The target is a hemerythrin domain-containing protein from Methylotenera.

Target sequence: MNIYEALRASHDTQRQLCDELLASEPNAQSRKQLFKTLKVELEAHAAAEERFLYCPIMMEDAGLSISRHALSEHHEMEELMEELTTNDPTVQGWLTRAKALCDKVHHHLDEEEKAFFQLSGKLLSDKQKDSLAKDYLSDYERLKTKYSS

Starting nanobody, numbered sequentially along the chain: QVQLQESGGGLVQAGGSLRLSCAASGGVSILYEMAWFRQAPGKAREFAAGINLLTGKTDYEDSVKGRFTISRDNAKNTMYLQMNSLKPEDTAVYYCAASRFLYRRLRFSVDQMNYWGKGTQVTVSS

This is the structural model for those sequences.
């Protein structure tokens, strides 16, 4: 499994969690749990991805601009998650804000898979792709366990 | 760190029933999917039944649908496979598997499973 296969597996998980959240019944406990699961996935993925993909790519002149843009998108998702975290899932408009987060997630994932992965694929060796995958998965698992507690 | 332990295999007469268990331990909060796979002598390991741990949605291989039922006990972190109306062609080693990812597929794949048990033998005599 290389870094792109590992990242795409988390990307598919994020898309599914978004779909489940947006389809959820207006049961506060159910939505609260789905949102917590999505938030943990997003935060663990983003932190591990920043360490083991964005950082190495940012060290290349060709990767600097696209890495900065990707970090900016991660920050936007963090702000949207904070708004959802501080509000009750049963309050009118909460699901509309959850849709804004999920739309941003879909946009970020689609752009990243189309552009970032293609550029970074030219900058990384096959050996680096395999070693970064191991490091990403180890950190991703550690962070998911930490954030779920 | 995630460990899967199967139990409940054995010898049973055709038409009989068995219940398999898979206990999950270590880091189980990261799991999204669990499944049973089986491997008959001389064949590839194949999907039998699976469960999405987020939604509770289940899926079955066609030859076991209606005879096998997958379920879970979240308090015990244990998945079950109730196997009824067993046939000689159900004879296989049954493996518990789990994934730390949630895929957009109707059917579980060997390549998508991250954790495996050691397997339990099920033998159905005619």
């Amino acid at each position: 499994m290389n870094i792109y296969e590992a990242l795409r597996a988390s990307h598919d998980t994020q898309r599914q969690l978004c779909d489940e959240l947006l389809a959820s019944e207006p049961n506060a406990q159910s939505r609260k749990q789905l949102f917590k699961t999505l938030k943990v996935e997003l935060e663990a993925h983003a932190a591990a991805e920043e360490r083991f993909l964005y950082c190495p790519i940012m060290m290349e002149d060709a990767g600097l601009s696209i890495s900065r843009h990707a970090l900016s998108e991660h920050h936007e998702m963090e702000e949207l998650m904070e708004e959802l975290t501080t509000n009750d899932p049963t309050v009118q408009g909460w699901l509309t804000r959850a849709k804004a987060l999920c739309d941003k997630v879909h946009h970020h994932l689609d752009e990243e898979e189309k552009a970032f992965f293609q550029l970074s694929g030219k900058l990384l060796s096959d050996k680096q792709k395999d070693s970064l995958a191991k490091d990403y998965l180890s950190d991703y698992e550690r962070l998911k366990t930490k954030y779920s507690s | 760190q995630v460990q899967l332990q199967e139990s409940g295999g054995g010898l049973v007469q055709a038409g009989g029933s068995l219940r398999l268990s898979c206990a999950a331990s270590g880091g189980v909060s990261i799991l999204y999917e669990m499944a049973w796979f089986r491997q008959a002598p001389g064949k590839a390991r194949e999907f039998a039944a699976g469960i999405n741990l987020l939604t509770g949605k289940t899926d079955y291989e066609d030859s076991v649908k209606g005879r096998f039922t997958i379920s879970r006990d979240n308090a015990k972190n244990t998945m079950y496979l109730q196997m009824n109306s067993l046939k000689p062609e159900d004879t296989a080693v049954y493996y518990c598997a789990a994934s730390r990812f949630l895929y957009r597929r109707l059917r579980f794949s060997v390549d998508q499973m991250n954790y495996w048990g050691k397997g339990t033998q099920v033998t159905v005599s005619s």

All structures and binding changes described here are computational predictions, not experimental observations.

## Step 1: R100->L

R100->L, in the binder's CDR3, was predicted to improve binding and was carried forward. Arginine had lain against target L137 and E141, forming a salt bridge with the latter. Leucine touched E141 and made a backbone hydrogen bond to target K144. The salt bridge was evidently dispensable, perhaps because an exposed ion pair gains little over contact with water.

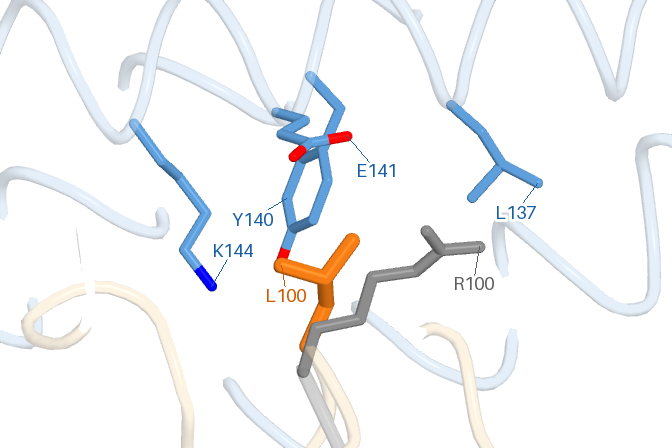
R100->L near target L137, Y140, E141 and K144, with the old side chain gray, the new one orange and target residues blue. Throughout, dashed lines are the polar contacts of just the one model drawn; a bond that most other predictions lack is treated as absent in the text.

## Step 2: I30->S/L106->G

With I30->S/L106->G, predicted binding was essentially unchanged, and the parent stayed. In CDR1, serine gave up isoleucine's contacts with target E141 and T145 but still touched K144 and kept its backbone hydrogen bond there. Position 106 in CDR3 made no lasting target contact with either residue.

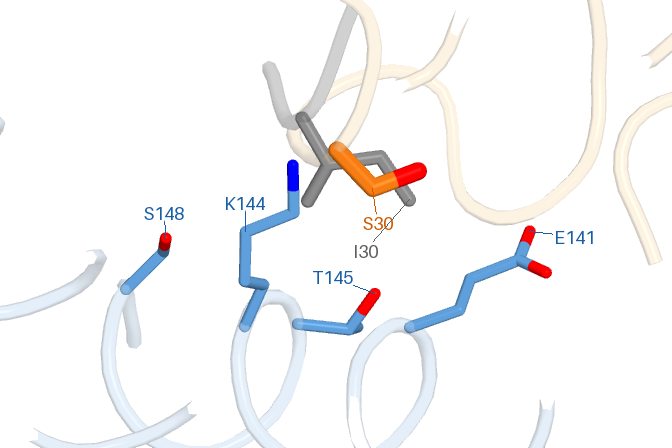
I30->S beside target E141, K144, T145 and S148.

## Step 3: L100->Y/F101->I/L102->N/Y115->F

The predicted effect of L100->Y/F101->I/L102->N/Y115->F was strongly negative, and the binder could no longer be placed reliably. In the parent, F101 had bridged target A9, S10, L137 and Y140, while L102 lay against target T13 and Q16. Losing the ring or making position 102 polar could have been costly, but these CDR3 mutations could not be judged separately.

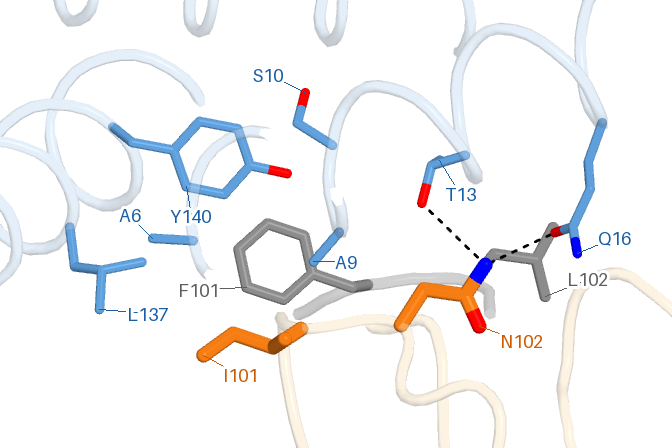
F101->I and L102->N among target A9, S10, T13, Q16, L137 and Y140.

## Step 4: L100->M/L102->Y/Y103->W/R104->K

L100->M/L102->Y/Y103->W/R104->K left predicted binding about the same and was not adopted. M100 added contact with target Y140, and Y102 hydrogen-bonded to target E20. W103 stayed against target A9, while K104 touched target Q16. Binder I30 and L54 lost some contacts, so gains and losses may have cancelled.

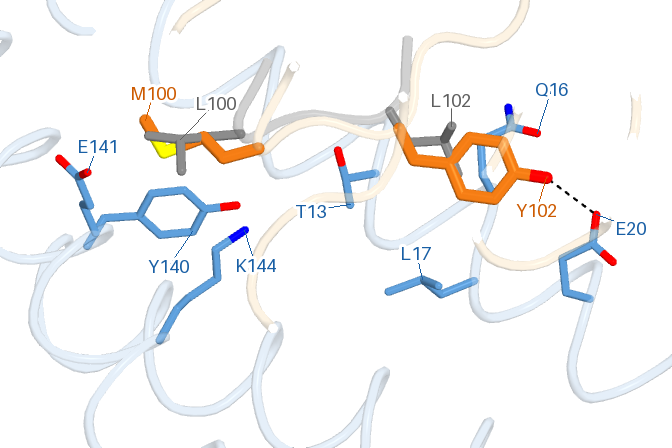
L102->Y and L100->M with target T13, Q16, E20, Y140 and E141.

## Step 5: L100->I/F101->T/R104->E/Y115->W

L100->I/F101->T/R104->E/Y115->W was expected to hurt binding severely, and no dependable complex emerged. Glutamate might have relieved the repulsion between binder R104 and target R15, but any benefit was hidden. As in step 3, binder F101 had lost its ring, making it a suspect, although positions 100 and 115 also changed both times.

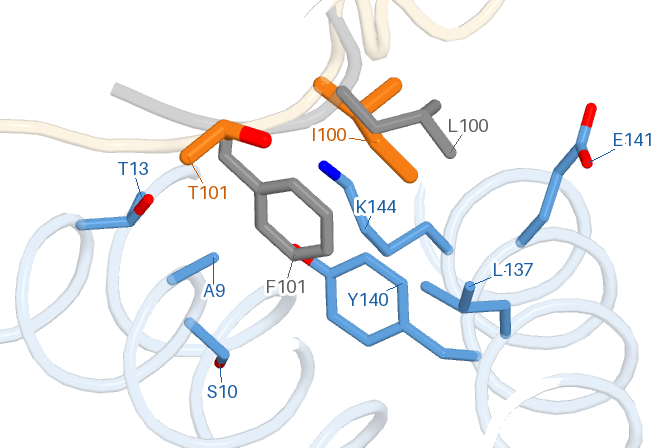
F101->T and L100->I laid onto the parent's pose, near target A9, S10, L137, Y140 and E141.

## Step 6: I30->S

I30->S alone made no appreciable difference to predicted binding, so the parent remained. Serine again preserved the backbone hydrogen bond to target K144, suggesting that isoleucine's bulk added little. Elsewhere, binder R104 gained a salt bridge with target D19, with no net benefit.

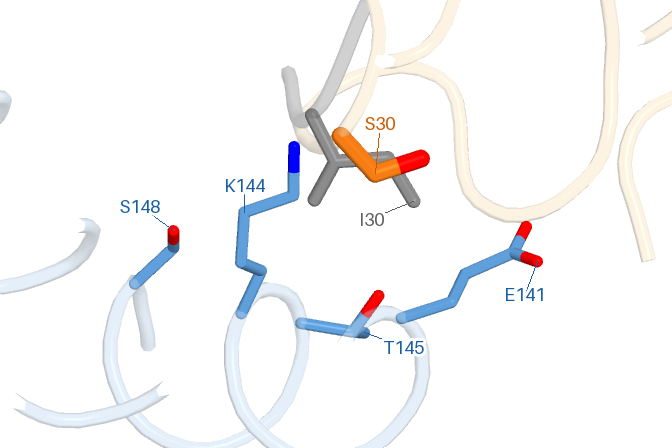
I30->S next to target E141, K144, T145 and S148.

## Step 7: L102->R

L102->R was predicted to impair binding sharply, leaving the binder's position uncertain. Leucine had rested on target T13 and Q16, with its backbone hydrogen-bonded to both. Since tyrosine was accommodated in step 4, size was a less likely problem than placing a charge in this close-fitting spot near target R15.

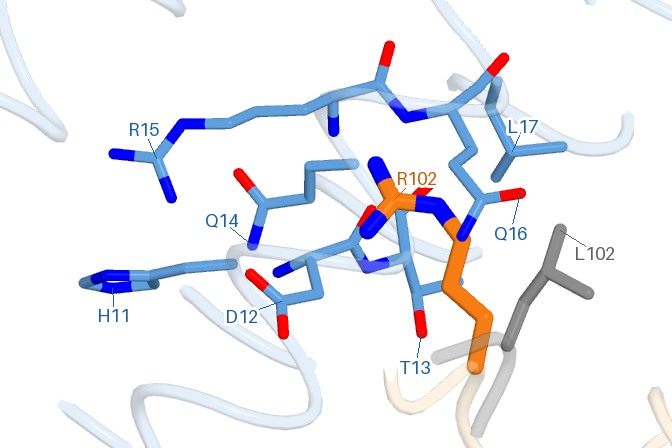
L102->R laid onto the parent's pose, beside target T13, R15, Q16 and L17.

## Step 8: Y32->K/L100->I

Predicted binding was greatly reduced by Y32->K/L100->I. In CDR1, tyrosine had covered target T13, L17 and T37 and hydrogen-bonded to E41. Lysine lost all of this and sat near the like charge of target K144. I100 kept leucine's contacts and added target Y140, so position 32 was the likelier cause.

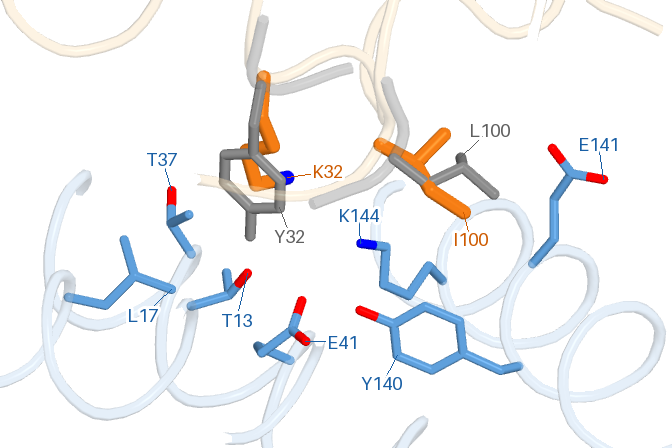
Y32->K and L100->I with target T13, L17, T37, E41, Y140 and K144.

## Step 9: Y115->F

Y115->F had a negative predicted effect. The ring of this CDR3 residue touched target E141, but without the hydroxyl it could no longer hydrogen-bond to the carboxylate. Binder I30 and L54 also lost contacts. The simplest inference was that the hydrogen bond mattered.

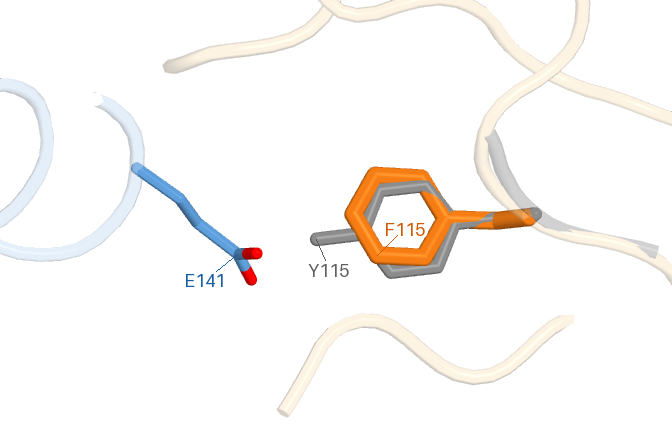
Y115->F beside target E141.

## Step 10: I30->S/N52->T/L106->G/Q112->N

Predicted binding was improved by I30->S/N52->T/L106->G/Q112->N, which became the parent. S30 held target K144 as in earlier steps. N52 in CDR2 had only grazed target Q16, and T52, G106 and N112 made no persistent contacts. Binder Y32 gained contact with target E41, and binder R104 touched target R15 and paired with D19.

Both I30->S and L106->G had been present in the neutral step 2, pointing to position 52, position 112 or the combination. The contacts did not clearly explain the gain.

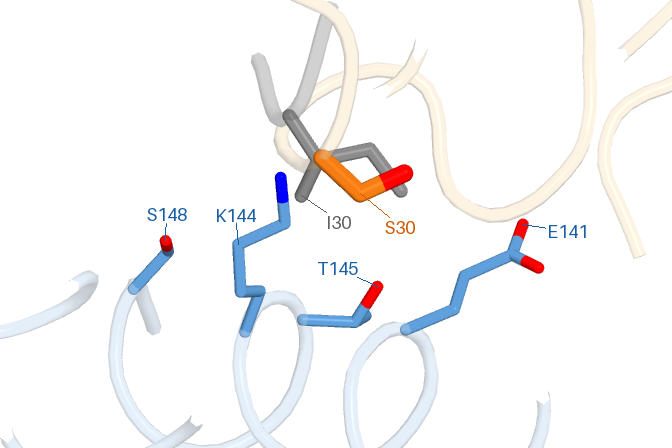
I30->S with target E141, K144, T145 and S148.

## Step 11: T55->S

T55->S was roughly neutral for predicted binding and was not retained. This CDR2 threonine had only brushed target E20, and serine had no regular contact, so the methyl group apparently contributed little.

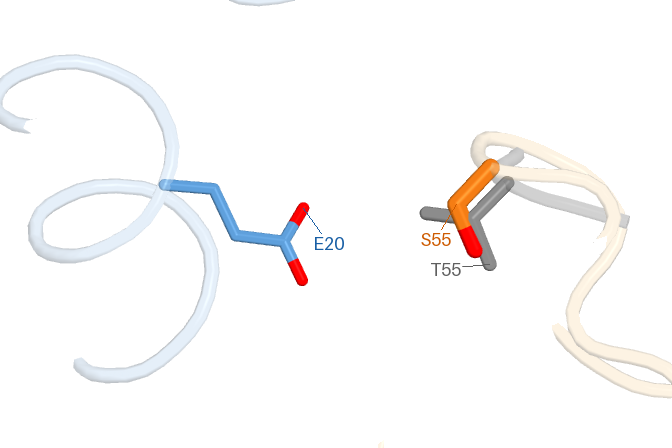
T55->S near target E20.

## Step 12: L100->S/Y103->S

L100->S/Y103->S was predicted to impair binding heavily. S100 retained leucine's contacts and even added a hydrogen bond to target E141, whereas S103 left target A9 and scarcely reached Q16. Removing two large side chains probably cost more buried surface than a hydrogen bond could repay, though their shares were unresolved.

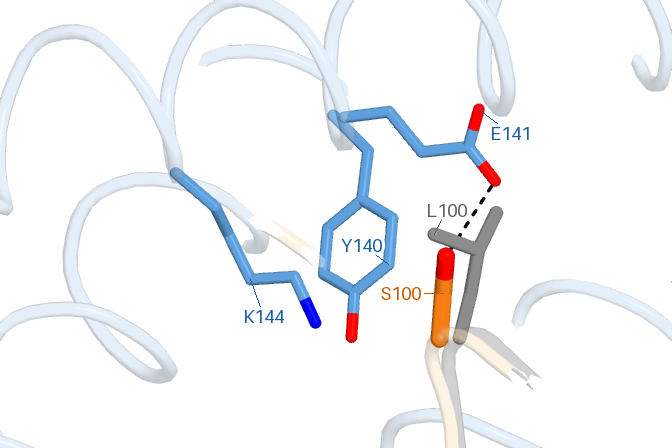
L100->S beside target Y140, E141 and K144.

## Step 13: E33->L/L100->I

E33->L/L100->I was expected to help binding and became the new parent. Isoleucine kept the contact with target E141 and the backbone bond to K144, and added contact with Y140. Position 33 in CDR1 had no sustained target contact before or after, but might have influenced loop shape. Neither mutation could take sole credit, although the result reinforced the suspicion of Y32->K in step 8.

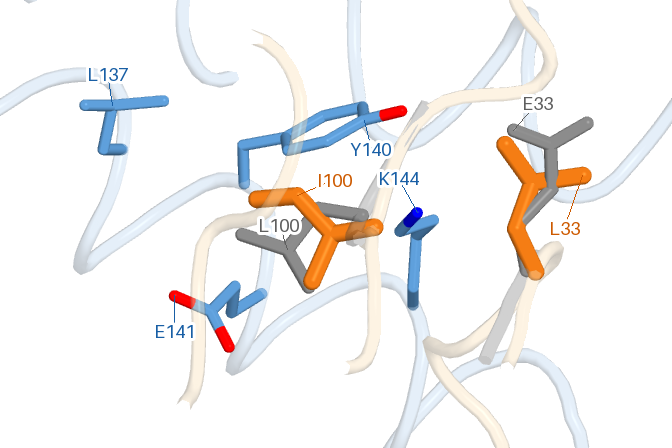
L100->I and E33->L, with target L137, Y140, E141 and K144.

## Step 14: Y32->D

Y32->D caused a large drop in predicted binding, with no trustworthy bound arrangement. Aspartate was too short to replace the ring against target T13, L17 and T37, and would have offered a negative charge where tyrosine had hydrogen-bonded to target E41. With both charges having fared poorly here, the site appeared to favor a neutral aromatic residue.

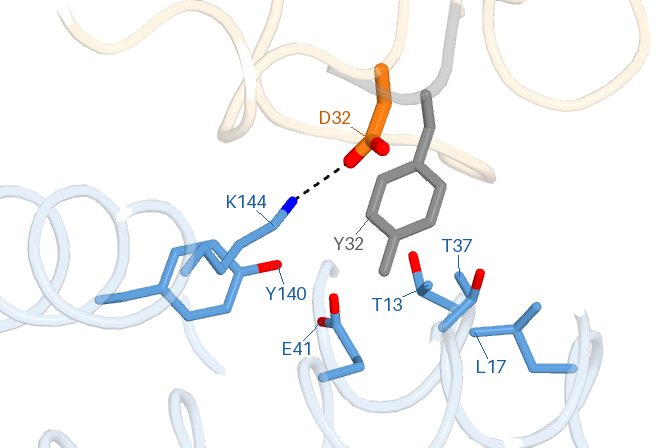
Y32->D among target T13, L17, T37 and E41.

## Step 15: S30->I/L54->Y/L102->Y/Y103->S

For S30->I/L54->Y/L102->Y/Y103->S, the predicted effect was strongly negative. Binder I30 touched target K144 and T145 but lacked the backbone bond. In CDR2, Y54 kept leucine's contact with target L34, added Q33 and hydrogen-bonded to the target backbone, while binder Y102 again reached target E20.

However, S103 lost target A9, binder F101 lost target L137, and binder R104 lost target D12. Y103->S was shared with step 12, suggesting that a large ring there supported CDR3, though it was never tested alone.

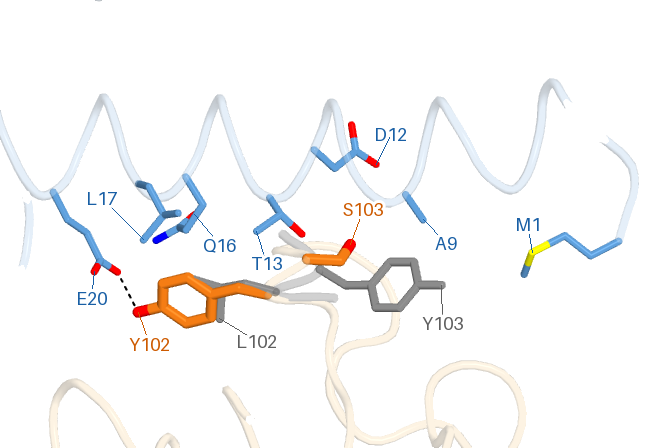
L102->Y and Y103->S near target A9, D12, T13, Q16, L17 and E20.

## The final design and what the target favors

The best design came from step 13 and carried I30->S/E33->L/N52->T/R100->I/L106->G/Q112->N. Its predicted binding was greatly improved over the start, with a confidently modelled interface.

Final sequence: QVQLQESGGGLVQAGGSLRLSCAASGGVSSLYLMAWFRQAPGKAREFAAGITLLTGKTDYEDSVKGRFTISRDNAKNTMYLQMNSLKPEDTAVYYCAASIFLYRRGRFSVDNMNYWGKGTQVTVSS

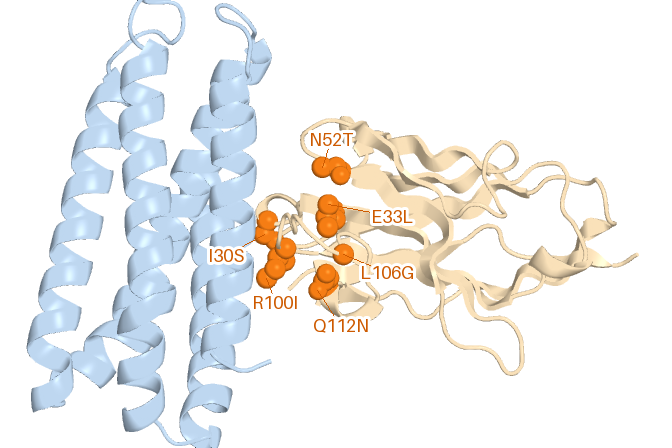
The final complex, with the target pale blue, the binder pale orange and side chains that differ from the start as orange spheres.

The predictions favored a binder that laid aromatic and aliphatic side chains across the target's helices, secured by a few hydrogen bonds. Single mutations supported keeping Y32 against target T13, L17, T37 and E41, an uncharged residue such as L102 over target T13 and Q16, and the Y115 hydroxyl at target E141. Position 100 did best with an aliphatic side chain beside target Y140 and E141.

Combined mutations gave weaker support for F101 across target A9, S10, L137 and Y140, and for a large aromatic at 103 over target A9. Serine sufficed at 30, where the backbone bonded to target K144, and at 55. The predictions argued against charge at 32, arginine at 102, removing the hydroxyl at 115 and, more tentatively, shrinking the rings at 101 and 103.